Engineer: An arginine on one helix of the target has several binder side chains gathered around it. The target is an HTH arsR-type domain-containing protein from Pseudomonadota, and the design is a 94-residue minibinder.

Target: MATKKPTPSAAKAKPVAKKSAAVKKPAAKKTPAKSVKASPNDAQKGSDLDEMFDLAAETFRVMSAPMRLKIINCLCTEEKNVGQLLEEIDTTQPNMSQHLNTLFKSKILGRRREGVQIYYRIINERVVTLCRAVCTQIAIDSDIAHE

Starting binder: MSRREEKRELFSEIEEFDFTDVEEELRQMDEEELEEFMRAINRAYEELVEAIREYASPRYREFFIRQAKSRRNEAIRLARRIKEELRRARRRRR

Predicted complex (target, then binder):
Amino acid sequence: MATKKPTPSAAKAKPVAKKSAAVKKPAAKKTPAKSVKASPNDAQKGSDLDEMFDLAAETFRVMSAPMRLKIINCLCTEEKNVGQLLEEIDTTQPNMSQHLNTLFKSKILGRRREGVQIYYRIINERVVTLCRAVCTQIAIDSDIAHE
Amino acid sequence: MSRREEKRELFSEIEEFDFTDVEEELRQMDEEELEEFMRAINRAYEELVEAIREYASPRYREFFIRQAKSRRNEAIRLARRIKEELRRARRRRR
């Protein structure tokens, strides 16, 4: 039986010492701020901005439950049905179903039926980006503090 | 290299494994270049997972691996979509 023999990349090179700063690129060119036609009504623009913040706050409110963050984390790689989610998340089926319904109604998740199973998937990818950014930084900070 | 330096390098690699801004670049590629990009992403993913298993705390390894896998999947899906668009455009030119 063959055993793989990995050679960790860190062992073969440690040149990635700081090139991470090269990450900023001139993506600014894609801000198609096409001010083709801004709304001419200042009162309307102020109301549109308030509505934007209200909608954003609602999204954050839906994301503000640890259980729902766990569900988003589980689904970020692939769709799953309720049974598969219950294998990864310690909770009851009624509680899982309640949170899944909340995420579905808020349009963070979509679903499809396959036979007798219902599979959930993330349809709002920005939610994944937000959860990843916050959770990854927290995990990194915690990993460093506990060494 | 000290353990602390190894962890800092790992976390830098985790943060650099991000393809959010790559779409414009991929749209300039032909089909073979897109296939090579997908192969390169898979290789980088495998190397990153190996480093996570070696240097990250056991407490967070599964979480970091899942995020890396999610980022890889996003890049692969994007490259596949662009490749299919190229195939449809080629069929229309006939």
């Amino acid at each position: 039986m063959a055993t793989k023999k990995p050679t960790p990349s860190a062992a073969k090179a440690k040149p990635v010492a700081k090139k991470s700063a090269a990450v900023k690129k001139p993506a600014a060119k894609k801000t198609p701020a096409k001010s083709v036609k801004a709304s001419p009504n200042d009162a309307q623009k102020g109301s549109d901005l308030d509505e934007m913040f209200d909608l954003a706050a609602e999204t954050f409110r839906v994301m503000s439950a640890p259980m729902r963050l766990k569900i988003i984390n589980c689904l970020c790689t692939e769709e799953k049905n309720v049974g598969q989610l219950l294998e990864e998340i310690d909770t009851t089926q009624p509680n899982m179903s309640q949170h899944l319904n909340t995420l579905f109604k808020s349009k963070i998740l979509g679903r499809r039926r396959e036979g007798v199973q219902i599979y959930y998937r993330i349809i709002n990818e920005r939610v994944v980006t937000l959860c990843r950014a916050v959770c990854t930084q927290i995990a990194i900070d915690s990993d460093i503090a506990h060494e | 290299m000290s353990r602390r330096e190894e962890k800092r390098e790992l976390f830098s690699e985790i943060e650099e494994f991000d393809f959010t801004d790559v779409e414009e670049e991929l749209r300039q590629m032909d089909e073979e270049e897109l296939e090579e990009f997908m192969r390169a992403i898979n290789r980088a993913y495998e190397e990153l997972v190996e480093a996570i298993r070696e240097y990250a705390s056991p407490r967070y390894r599964e979480f970091f691996i899942r995020q890396a896998k999610s980022r890889r999947n996003e890049a692969i899906r994007l490259a596949r979509r662009i490749k299919e668009e190229l195939r449809r455009a080629r069929r229309r030119r006939r």

How does the binder sit?

Analyst: Every structure and every effect on binding discussed here is computed, not measured. That arginine is the target's R132, met by Q67, S70, R71 and E74 on binder helix 4. Further along, binder F11, Y60, F63 and F64 cover a stretch of target helix from C135 to I144.

Engineer: What does Q67T/R71W do? Binder Q67 hydrogen-bonds to target N73 and R132, and binder R71 lies against R132 despite their like charges.

Analyst: It is predicted to destabilize the complex severely. The mutant has no reliable pose, so its contacts cannot be read. Threonine may be too short for glutamine's bonds, or tryptophan too bulky, but the two edits cannot be separated.

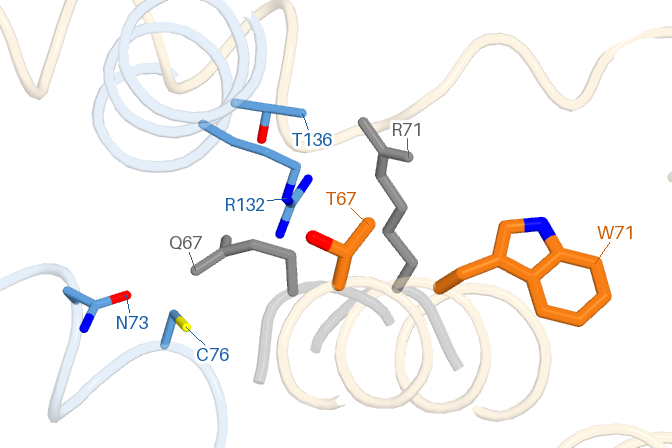
Q67T/R71W on the earlier pose near target N73, C76, R132 and T136, with old side chains gray, new ones orange and target residues blue. The close-ups each come from a single predicted structure, whose polar contacts are dashed; the text goes by what most predictions agree on, which may be fewer bonds.

Engineer: And I14V/E50K? Binder I14 grazes target T136, while E50 has no lasting contact.

Analyst: The predicted effect is neutral. Neither new residue holds on to the target, though the pose shifts and binder E36 meets target P8. The starting design remains the incumbent.

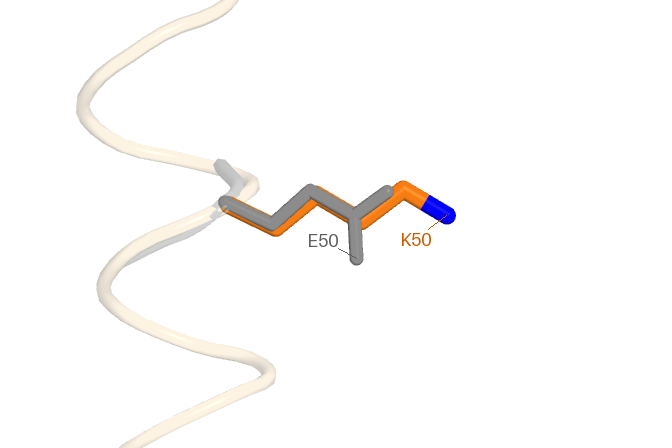
E50K, with no target residue near enough to draw.

Engineer: Binder S70 rests on target C76 and hydrogen-bonds to its backbone and to R132. How does S70V fare?

Analyst: It ranks worse. Valine packs against target C76, T77 and R132 but has no hydroxyl, so both bonds go, and nearby binder R66 rearranges its contacts. The likely lesson is that nonpolar packing cannot replace a small polar link here.

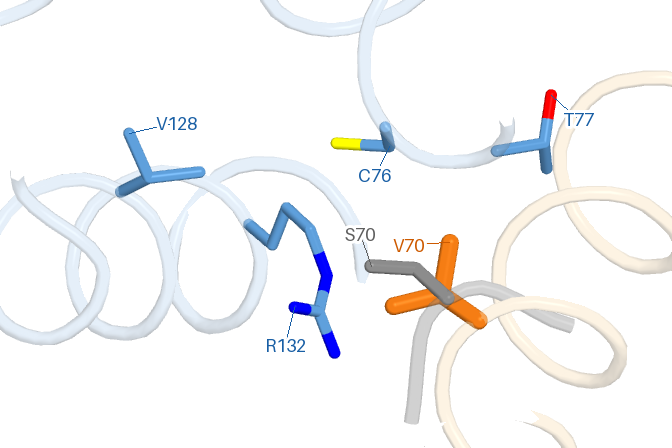
S70V among target C76, T77, V128 and R132.

Engineer: What about E13I/E47D? Binder E13 has no stable partner, and E47 only brushes target S9 and K12.

Analyst: The ranking hardly moves. The isoleucine settles against target P8, A11 and K12, and the aspartate against A11. Extra contact with this lysine-rich N-terminal stretch seems to be worth little, perhaps because it is flexible.

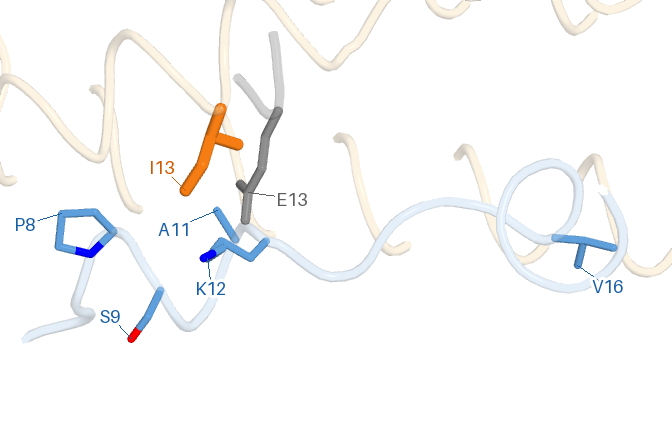
E13I with target P8, S9, A11, K12 and V16.

Engineer: Take K7G/E16D. Binder K7 forms a salt bridge with target D143, and E16 makes no persistent contact.

Analyst: This mutant is far less likely to bind, by the model. Neither new residue engages the target, and a new hydrogen bond from binder S57 to D143 does not compensate. The lost bridge may matter, but glycine and aspartate are also poor helix formers, so helix 1 itself may suffer.

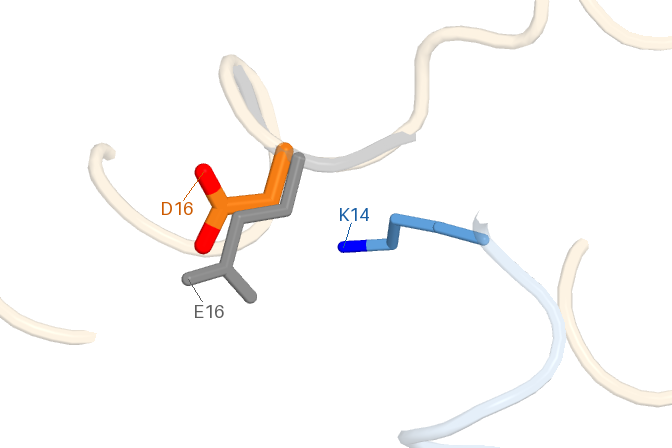
E16D near target K14.

Engineer: Neither binder I41 nor A75 is in regular contact with the target. What comes of I41V/A75L?

Analyst: The pair is predicted to stabilize the complex, and this mutant becomes the incumbent. Both positions stay off the interface, but the pose shifts: binder D18 and F19 now pack on target R132, and F19 also on A133. Binder R71 stops packing on R132, and R66 loses a hydrogen bond to the backbone of target C74. Repacking within the binder may bring the end of helix 1 onto the target, though neither edit can be credited alone.

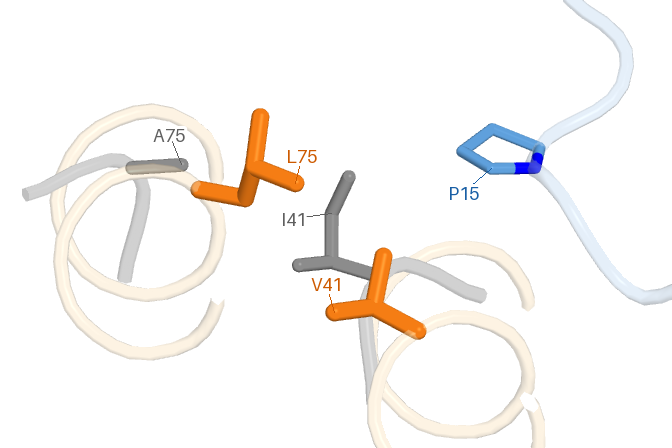
I41V/A75L, with target P15.

Engineer: On that background, what does E54D change? Binder E54 has no regular target partner.

Analyst: The mutant ranks level with the incumbent. Aspartate keeps the charge and finds no partner either, so shortening this side chain probably matters little.

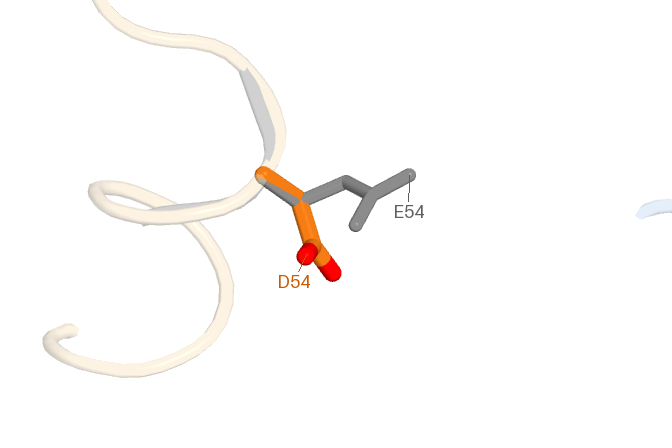
E54D, with no target residue in drawing range.

Engineer: Binder D18 lies against target R132. What happens with D18L?

Analyst: The predicted effect is positive, and the edit joins I41V/A75L in the incumbent. Leucine keeps the contact with R132 and adds target T136. An acid might seem the natural neighbor for arginine, but the aspartate makes no salt bridge there. Leucine probably does better by covering the arginine's hydrocarbon stem and the threonine's methyl group.

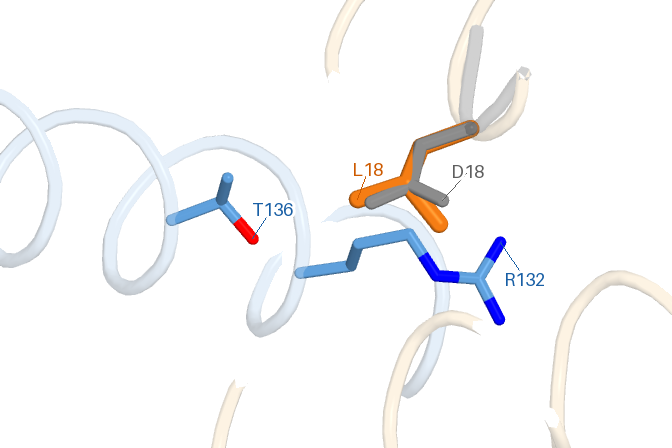
D18L beside target R132 and T136.

Engineer: And E15L, where the binder's glutamate packs against target I140?

Analyst: It is expected neither to help nor to hurt. Leucine also sits on I140, while binder F19 loses target T136 and Q67 loses its hydrogen bond to R132. Those losses may cancel any gain from the more hydrophobic pairing.

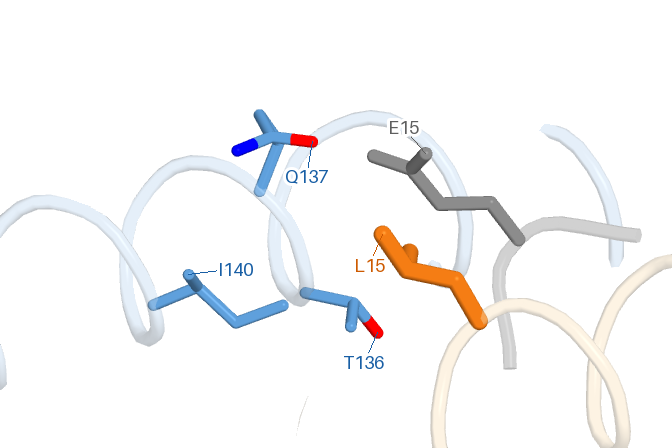
E15L with target T136, Q137 and I140.

Engineer: Binder Y60 lies across target A139, S142 and D143, and hydrogen-bonds to S142. How does Y60Q compare?

Analyst: The model makes it less likely to bind. Glutamine keeps the S142 bond, adds one to the A139 backbone and still touches A139 and D143, but no longer packs on S142. That suggests the ring's broad surface counts for more than an extra hydrogen bond.

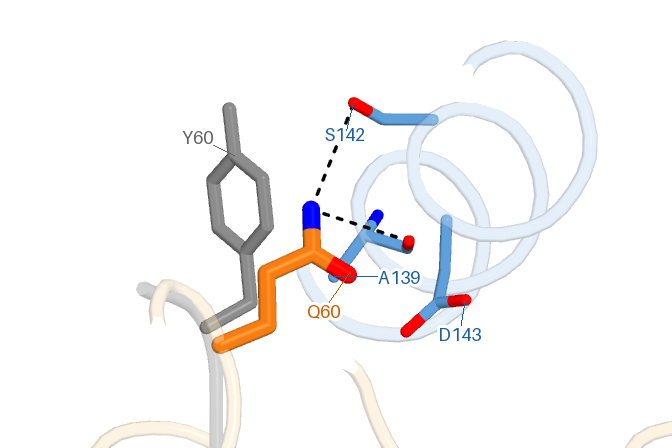
Y60Q against target A139, S142 and D143.

Engineer: What of E25M/F64Y? Binder E25 has no steady partner, and F64 packs on target A139 and I140.

Analyst: There is no appreciable change in rank. The methionine stays off the target. The tyrosine keeps the packing and hydrogen-bonds to D143 and the backbone of A139 and I140, but binder K7 and S57 lose their links to D143. It looks like an exchange of polar partners, and it shows that a design can hold its rank without the K7 to D143 bridge.

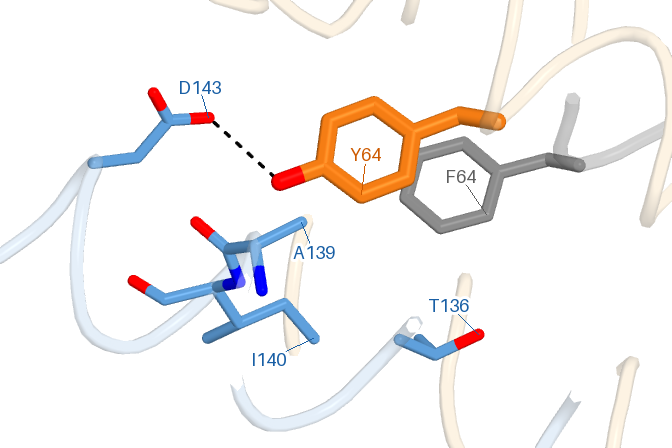
F64Y with target T136, A139, I140 and D143.

Engineer: Binder A44 makes no sustained target contact. What does A44R bring?

Analyst: The predicted stability of the complex is about the same. Even the long arginine finds no lasting partner, so its charge presumably adds nothing to the interface.

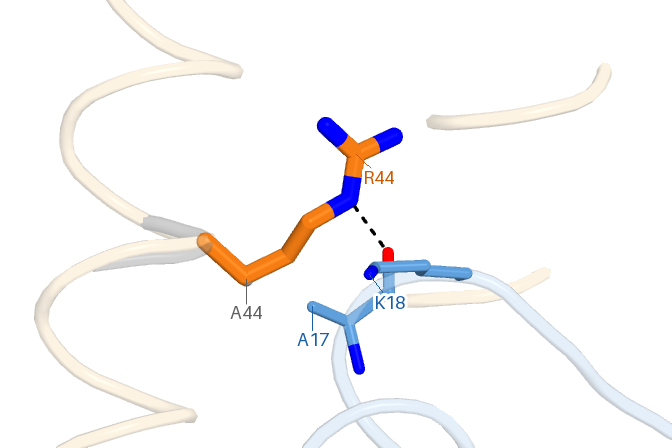
A44R near target A17 and K18.

Engineer: Binder D21, in a loop, just skims target K24. What follows from D21N?

Analyst: It ranks much like the incumbent. Asparagine loses that faint contact, which suggests that neither the contact nor the negative charge is needed.

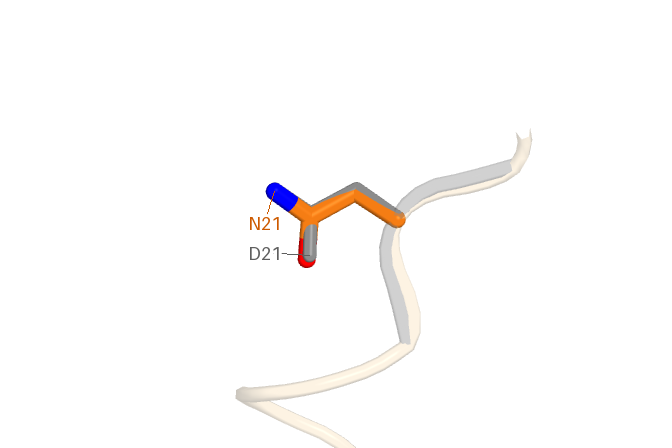
D21N, with no target residue close enough to show.

Engineer: How about M29Y? This binder loop methionine has no consistent contact with the target.

Analyst: The predicted effect is negligible. Tyrosine reaches target P15, but once more an added contact with the N-terminal stretch appears to earn nothing.

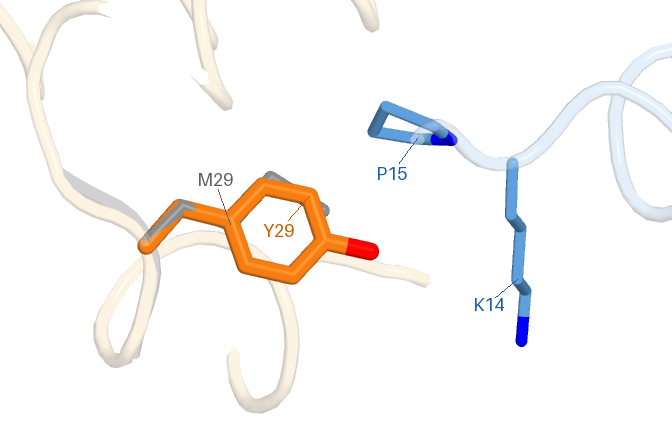
M29Y near target K14 and P15.

Engineer: And D21I, replacing that same aspartate at the fringe of target K24?

Analyst: That is expected to hurt badly. Isoleucine makes no stable target contact, and the binder takes a different pose. Contacts do not explain the drop. Since asparagine is tolerated, the loop may need a small polar residue to hold its shape, which a branched hydrophobic one could disturb.

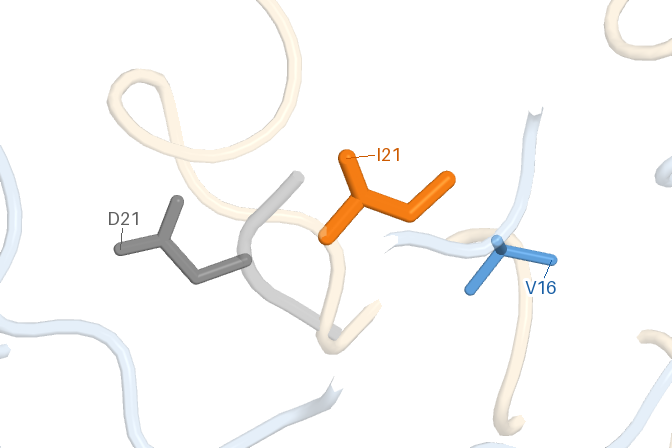
D21I, with target V16.

Engineer: Consider M29Y/R66I. Binder M29 has no firm partner. R66 packs on target N73, C74 and C76 and forms a salt bridge with E88, though it is also close to the positive K80.

Analyst: The mutant ranks about even with the incumbent. The tyrosine stays off the target this time, and the isoleucine only grazes target N73, C76 and T77. Since M29Y alone is neutral, R66 seems dispensable despite all its contacts. Relief from repulsion by K80 may offset the lost bridge.

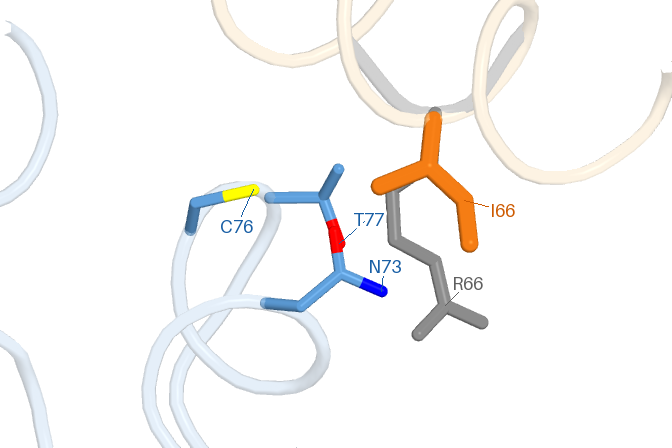
R66I near target N73, C76 and T77.

Engineer: What does E24D/Q67L do? Binder E24 has no enduring contact, while Q67 hydrogen-bonds to target N73 and R132.

Analyst: The predicted effect is strongly negative. The aspartate stays off the target, the leucine packs on R132 but can make neither bond, and binder F63 loses target T136. Both mutants that replace Q67 fall far, which points to its amide, although each carries a second edit that could contribute.

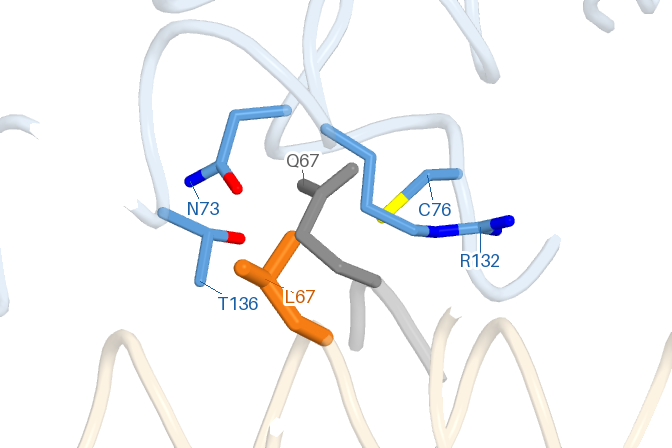
Q67L among target N73, C76, R132 and T136.

Engineer: Which design comes out on top?

Analyst: The one carrying D18L/I41V/A75L. It ranks far better than the start, and its interface is predicted with confidence.

Final binder: MSRREEKRELFSEIEEFLFTDVEEELRQMDEEELEEFMRAVNRAYEELVEAIREYASPRYREFFIRQAKSRRNELIRLARRIKEELRRARRRRR

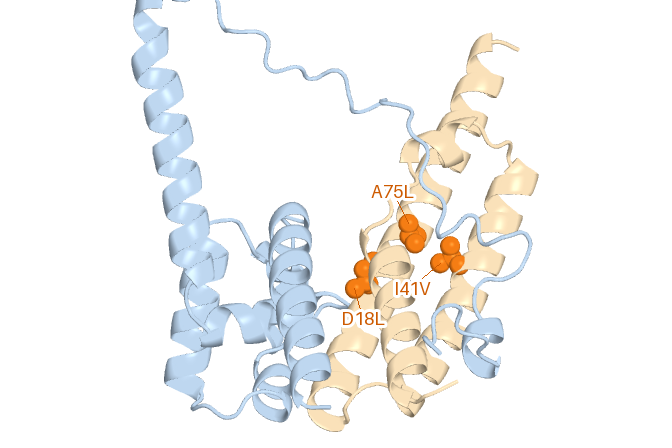
The final complex, with the target pale blue, the binder pale orange and the changed side chains D18L/I41V/A75L as orange spheres.

Engineer: So what does this target want from a binder?

Analyst: The predictions favor hydrophobic cover along the target helix from R132 to I144. Binder L18 and F19 lie over R132 and T136, with leucine preferred to aspartate at 18. Binder F11, Y60, F63 and F64 supply aromatic surface further along. The ring at 60 outdoes glutamine, while tyrosine is tolerated at 64.

They also favor polar links to target R132 and its neighbors: a small hydroxyl at binder 70 reaching the C76 backbone, and probably glutamine at 67 reaching N73. Binder E74 pairs with R132 too, though no mutant tests it. Behind the interface, V41 and L75 together appear to improve the fit.

What the predictions discourage is nonpolar replacement at binder 70 and probably 67, isoleucine in the loop at 21, and the pairing of glycine at 7 with aspartate at 16 in helix 1. Extra contacts with the target's N-terminal stretch bring no predicted gain.